# Designing a minibinder against a MaoC-like domain protein

The target was a MaoC-like domain-containing protein from Psychrobacillus.

Target sequence: MNFIRQPNTTISRTLYETDIALFRTLSGNGNLEKALFADNRQLVMLAIGILNRTFNLEEFLVAVVAQKWKFYRKVKIGETLSVAYQILDNKTFGNKRYKYDIKIDLIVEENIVGAGIWGIMLNSKL

Starting minibinder sequence: EEIGPLKLRTPDGKKLGIFLDIEKNKVNIEVYKKNSNVIEGSKTYTYKEVLEMLKKGEIIPIKQ

In silico complex, binder last:
Amino acid sequence: MNFIRQPNTTISRTLYETDIALFRTLSGNGNLEKALFADNRQLVMLAIGILNRTFNLEEFLVAVVAQKWKFYRKVKIGETLSVAYQILDNKTFGNKRYKYDIKIDLIVEENIVGAGIWGIMLNSKL
Amino acid sequence: EEIGPLKLRTPDGKKLGIFLDIEKNKVNIEVYKKNSNVIEGSKTYTYKEVLEMLKKGEIIPIKQ
Repeated sequence: MNFIRQPNTTISRTLYETDIALFRTLSGNGNLEKALFADNRQLVMLAIGILNRTFNLEEFLVAVVAQKWKFYRKVKIGETLSVAYQILDNKTFGNKRYKYDIKIDLIVEENIVGAGIWGIMLNSKL
Repeated sequence: EEIGPLKLRTPDGKKLGIFLDIEKNKVNIEVYKKNSNVIEGSKTYTYKEVLEMLKKGEIIPIKQ
């Protein structure tokens, strides 16, 4: 389990053309013109991927209970995204179930471009 | 505005979760139990493998 320091830990990832192309195929929306910008759902996918490095979600994630994301501007090819997060609340349930509410900020060039609250259930403590 | 993650399913109707494994530049796909928010397993695939799975219809995008 990783100790999380407040207010944040940042890991960054530059958006490349190949990332955008993959997402267009995955979404079934391969005919979008002018794909200079990442789809906001792609940004969510990336933010969760960054968090996986810290939380080992592929091993411990049992369920996604809730999520809500909001975006303030588009992010384009070549921009570099980082993530800041904060555990807001946690609850322990029987049978090794641990629920966490996590605030997530997506950052480009020191500006928050999107934010979310991600509610997850893990089978291990963070 | 309000955006959820990208959603996919198997042909037999199990929901899939997906995120990018940034260390490996691969895609992690989580398989949910039928009619559930509970994940029964996950596996990591290369971009090429994911594209082939989409082409073969082994994973199917869920429209909004």

All structures and binding effects described here were predicted by computation rather than measured in a laboratory.

## Variant 1

For the lysine 63 to histidine variant, binding to the target probably persisted unchanged. The binder's loop lysine had only grazed target Gly28, and histidine found no lasting partner, so little seemed at stake. The starting design remained the parent sequence.

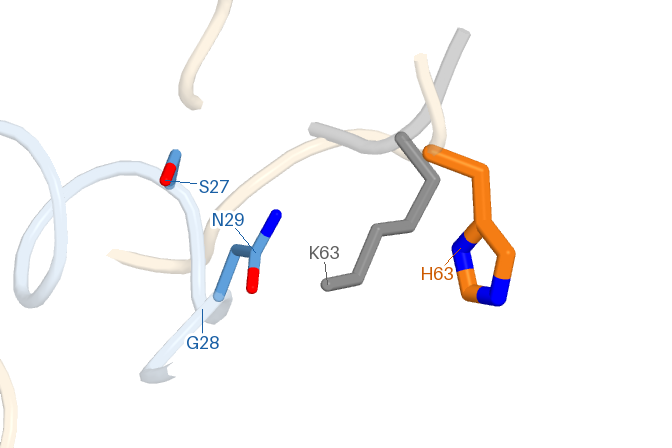
Lysine 63 to histidine near target Ser27, Gly28 and Asn29, with the old side chain gray, the new one orange and target residues blue. These views use one predicted model apiece and draw its polar contacts as dashes; some don't hold up in repeat predictions, and the text doesn't count them.

## Variant 2

Swapping isoleucine 3 to aspartate left predicted affinity higher. The loop isoleucine had rested against target Asn40, Arg41 and Phe71, with a backbone hydrogen bond to Trp69, whereas aspartate simply lay against Trp69. Binder Leu6 gained contact with target Arg41, but binder Asn28 and Pro61 lost contacts. A negative charge may have suited the nearby arginine, though the contacts did not explain the gain. This became the parent sequence.

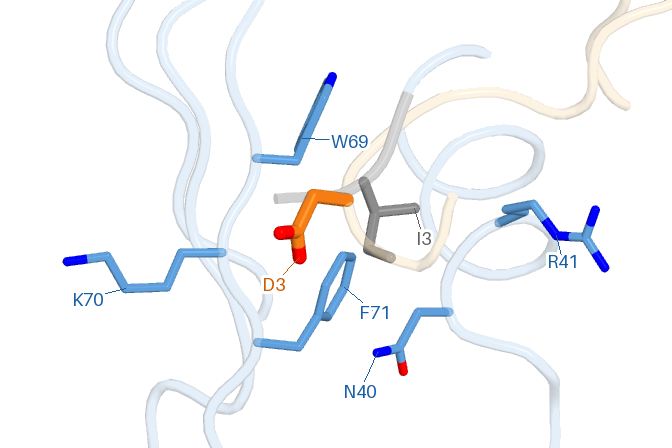
Isoleucine 3 to aspartate near target Asn40, Arg41, Trp69 and Phe71.

## Variant 3

Taken together, glutamate 1 to glutamine and isoleucine 39 to alanine were predicted to disfavor binding strongly. No reliable bound arrangement emerged. Binder Glu1 had only brushed target Arg41, whereas the loop isoleucine had nestled against target Leu61 and Val62. Lost nonpolar packing was the likelier cause, although neither swap was isolated. Both were discarded.

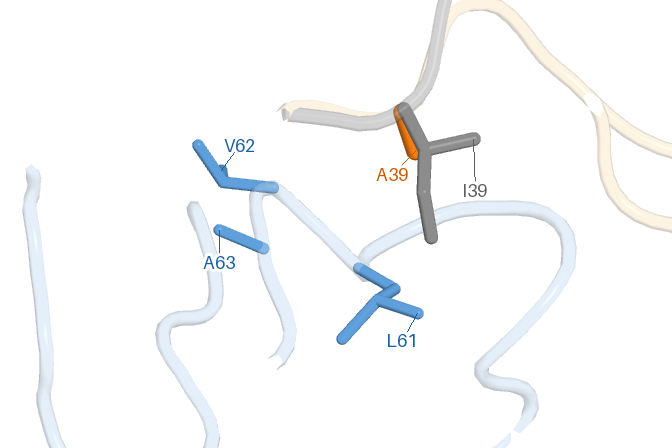
Isoleucine 39 to alanine near target Leu61, Val62 and Ala63.

## Variant 4

For the valine 38 to methionine variant, predicted binding stayed about the same. The loop valine had skimmed target Val62 and Ala63. The longer methionine settled against Val62 without evident benefit, and the parent sequence was retained.

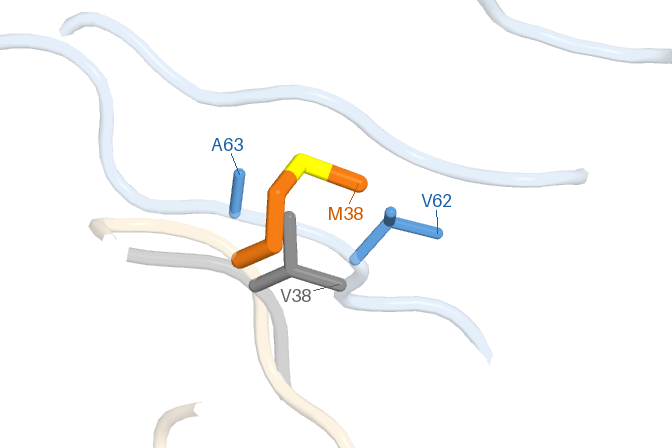
Valine 38 to methionine beside target Val62 and Ala63.

## Variant 5

It seemed that aspartate 3 to serine left computed affinity about where it was. Serine replaced packing against target Trp69 with a backbone hydrogen bond and touched Phe71, whose backbone also bonded to binder Glu1. Negative charge thus appeared dispensable here, with either small polar residue serving. Aspartate stayed.

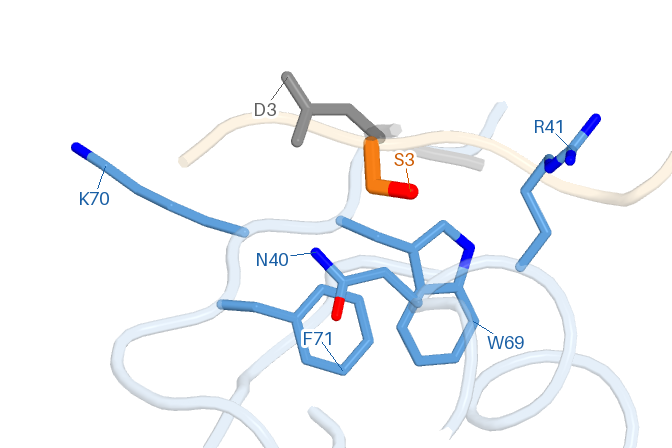
Aspartate 3 to serine near target Arg41, Trp69 and Phe71.

## Variant 6

Taken on its own, isoleucine 39 to leucine appeared to disfavor modelled binding. Leucine preserved contact with target Leu61 and the backbone hydrogen bond to Val62, but no longer packed against that valine. Binder Leu6 and Phe19 also lost target Arg41 and Glu58, respectively. Since the isomers differ in branching, shape probably mattered. The swap was dropped.

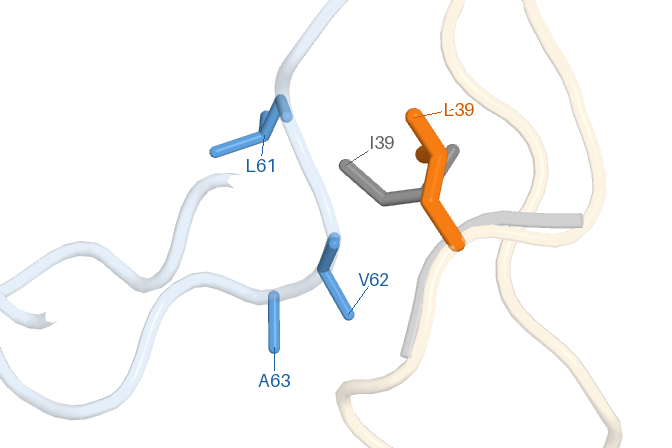
Isoleucine 39 to leucine beside target Leu61, Val62 and Ala63.

## Variant 7

For the valine 50 to glutamate variant, predicted binding deteriorated sharply. Valine had extended from the binder's helix to target Leu26, and with glutamate the complex could not be modelled reliably. Burying a charge against leucine was probably too costly. Valine was retained.

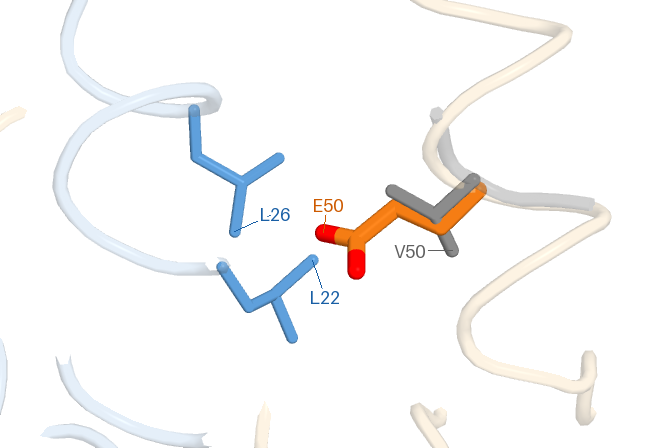
Valine 50 to glutamate near target Leu22 and Leu26, with the variant superimposed on the parent's pose.

## Variant 8

Swapping isoleucine 39 to histidine left expected affinity far lower. Histidine kept the contacts with target Leu61 and Val62 and even added a hydrogen bond to the Leu61 backbone. Binder Pro5 and Asn28 gained contacts, while Leu6 and Phe19 lost some. These exchanges did not explain so large a drop, though a polar ring may have suited this nonpolar patch poorly. Isoleucine stayed.

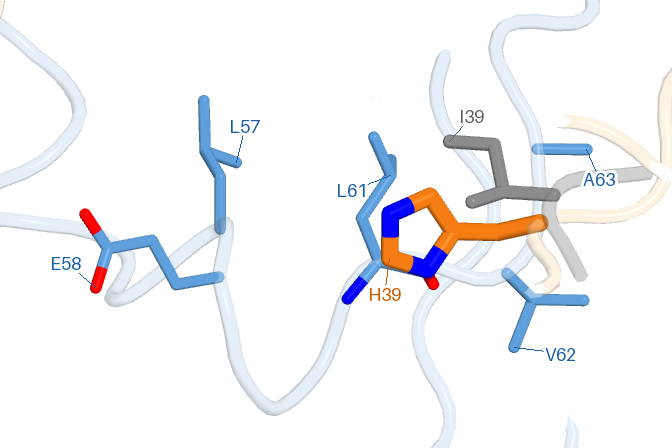
Isoleucine 39 to histidine near target Glu58, Leu61 and Val62.

## Variant 9

By itself, valine 38 to tyrosine appeared binding-neutral in the prediction. The ring lay against target Val62 and Ala63, which valine had scarcely reached. As with methionine, extra contact from this position brought no evident advantage, and the parent sequence stood.

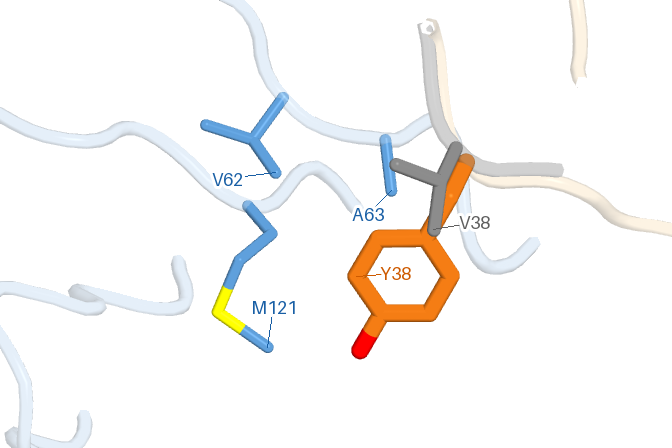
Valine 38 to tyrosine near target Val62, Ala63 and Met121.

## Variant 10

For the variant combining glutamate 2 to leucine with isoleucine 39 to alanine, computed binding deteriorated greatly. Unlike the unengaged loop glutamate, leucine met target Asn40, Arg41 and Phe71 and bonded to the Trp69 backbone, while binder Asp3 gained a salt bridge to target Arg41. Alanine kept the backbone bond to target Val62 but lost the packing on Leu61 and Val62. That loss probably dominated, given the other swaps at position 39. Neither swap was kept.

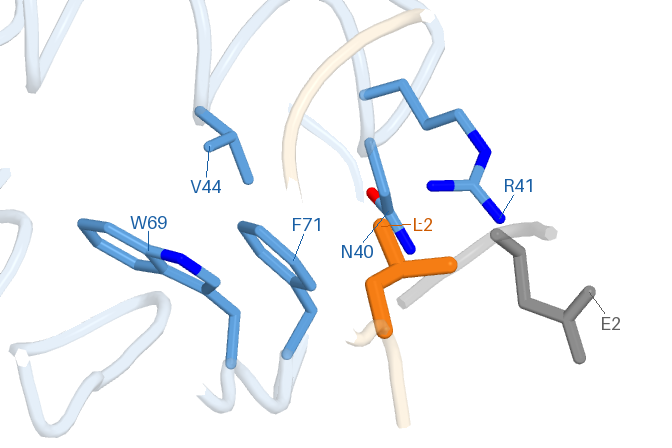
Glutamate 2 to leucine near target Asn40, Arg41, Trp69 and Phe71, with the old binder superimposed on the new pose.

## Variant 11

It seemed that proline 5 to glutamine left predicted affinity higher. Proline had pressed against target Gln67, whereas glutamine only brushed Gln67 and Arg41. Binder Leu6 lost that arginine, but binder Glu2 gained packing on target Phe71 and hydrogen bonds to Asn40 and the Trp69 backbone. Removing proline's rigid ring may have let the loop settle better. This became the parent sequence.

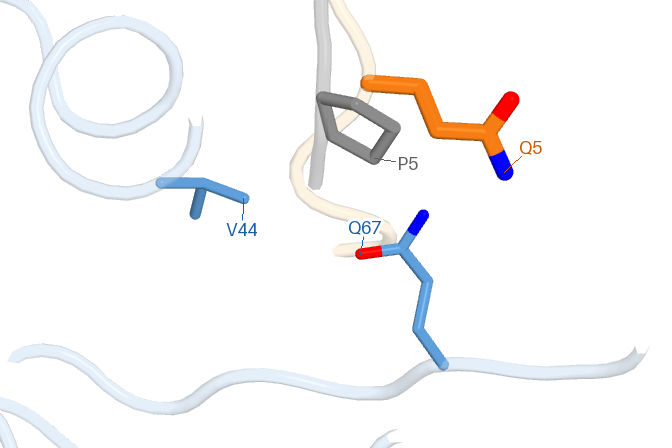
Proline 5 to glutamine near target Val44 and Gln67.

## Variant 12

Together, isoleucine 18 to glutamate and asparagine 37 to arginine were predicted to disfavor binding severely. The binder found no dependable placement. Its Ile18, in the second strand, had contacted target Met45, while its loop residue Asn37 had grazed target Val62, Ala63 and Val64. A charge against methionine was a plausible cause, but the arginine could have contributed. Both swaps were rejected.

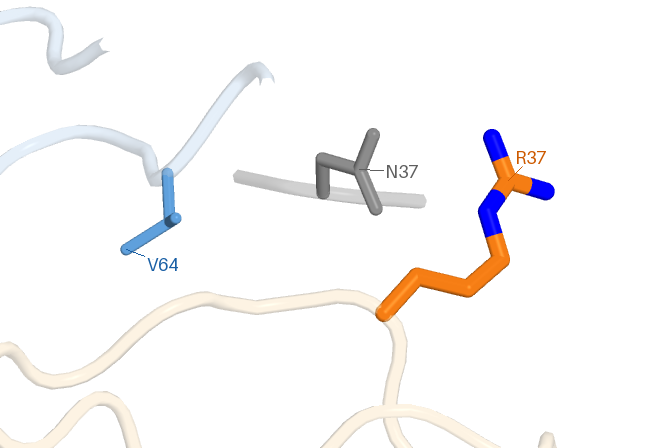
Asparagine 37 to arginine near target Val64, with the variant superimposed on the parent's pose.

## Variant 13

For the isoleucine 18 to proline variant, modelled binding persisted essentially unchanged. Proline often disrupts strands, but here it maintained the nonpolar contact with target Met45, which perhaps sufficed. Binder Leu20 and Asn28 gained contacts as Phe19 and Ile22 lost others. The parent sequence was retained.

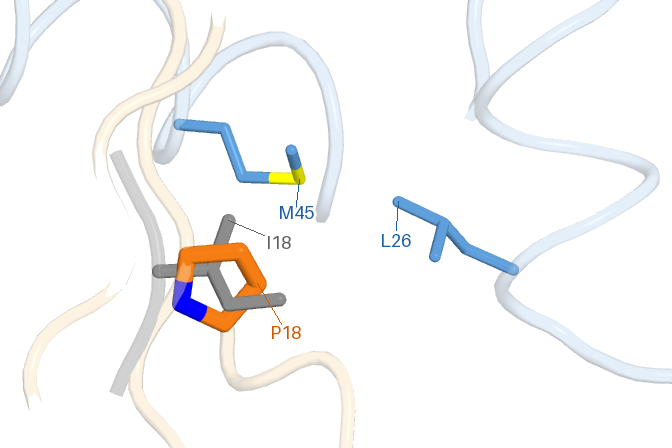
Isoleucine 18 to proline near target Leu26 and Met45.

## Variant 14

Swapping glutamate 23 to glutamine left computed affinity lower. This loop residue still lay against target Arg53, but the neutral amide could not form glutamate's salt bridge. Because the side chains are similar in size, charge was probably what mattered. A new contact between binder Gln64 and target Arg41 did not compensate, and glutamate stayed.

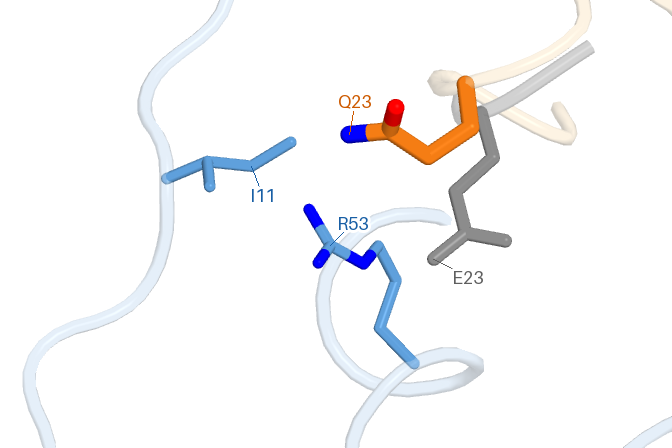
Glutamate 23 to glutamine near target Ile11 and Arg53.

## Variant 15

Taken as a pair, leucine 20 to phenylalanine and isoleucine 22 to methionine were predicted to be binding-neutral. Phenylalanine preserved the strand's backbone bond to target Met45 and added packing against Asp19, Leu22, Phe23, Gln42, Met45 and Leu46. In the following loop, methionine retained target Ile11, Arg13, Ile50 and Arg53 but lost Gly49. Other losses, including binder Glu2's hydrogen bond to target Asn40, may have offset the gains. Neither swap was adopted.

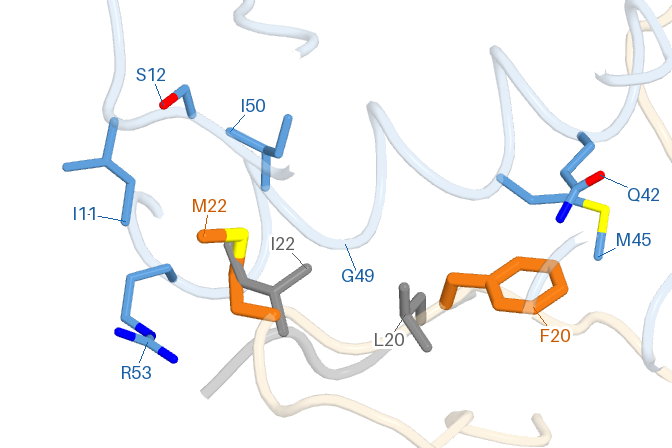
Leucine 20 to phenylalanine and isoleucine 22 to methionine near target Ile11, Gln42, Met45, Ile50 and Arg53.

## Variant 16

For the variant combining isoleucine 18 to valine with leucine 51 to tyrosine, predicted binding improved. Valine kept the contact with target Met45. On the helix, tyrosine preserved packing against target Leu22 and Thr25 and added a hydrogen bond to the Leu22 backbone, while binder Val50 also reached that leucine. The tyrosine hydroxyl offered a plausible explanation, although neither swap was tested alone. Both entered the parent sequence.

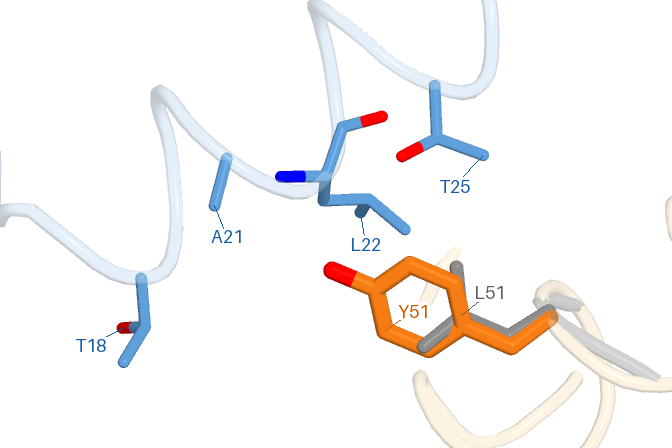
Leucine 51 to tyrosine near target Thr18, Ala21, Leu22 and Thr25.

## Variant 17

It seemed that glutamine 5 to tryptophan with aspartate 21 to tyrosine left modelled affinity higher. Tryptophan lay against target Val64 and Gln67, where glutamine had made little contact. The loop aspartate had sat near the like charge of target Glu58. Tyrosine instead packed against and hydrogen-bonded to that glutamate, and its backbone bonded to target Arg13. Binder Phe19, Ile22 and Asn25 lost some contacts. Added packing and relief of repulsion may both have helped, and both swaps were kept.

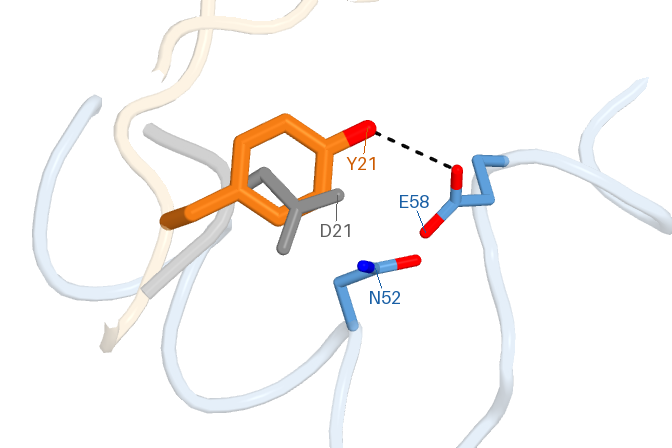
Aspartate 21 to tyrosine near target Asn52 and Glu58.

## What the target wants from a binder

The best design differed from the start at Asp3, Trp5, Val18, Tyr21 and Tyr51. Its interface was modelled with confidence, and its predicted binding was far better.

Final sequence: EEDGWLKLRTPDGKKLGVFLYIEKNKVNIEVYKKNSNVIEGSKTYTYKEVYEMLKKGEIIPIKQ

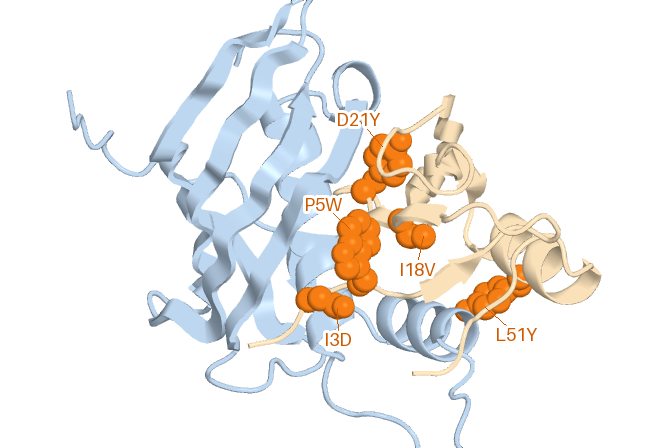
The final complex, with the target pale blue, the binder pale orange and side chains that differ from the start as orange spheres.

The predictions favored well-fitted nonpolar side chains at key binder positions: isoleucine at 39 against target Leu61 and Val62, valine at 50 against target Leu22 and Leu26, and isoleucine, valine or proline at 18 against target Met45. Binder Leu6, Phe19, Tyr47 and Leu54 also lined the interface but were never varied.

Around these, the predictions favored a negative charge at 23 facing target Arg53, a small polar residue at 3, and replacement of proline at 5. Aromatic residues were favored too, though only tested in paired swaps: tryptophan at 5, and tyrosines at 21 and 51 that combined packing with hydrogen bonding.

Extra bulk at 38, or at 20 and 22 together, brought no predicted gain. The changes to avoid were reshaping Ile39, neutralizing Glu23, and placing a negative charge against nonpolar target surface at position 50 or, less certainly, at 18.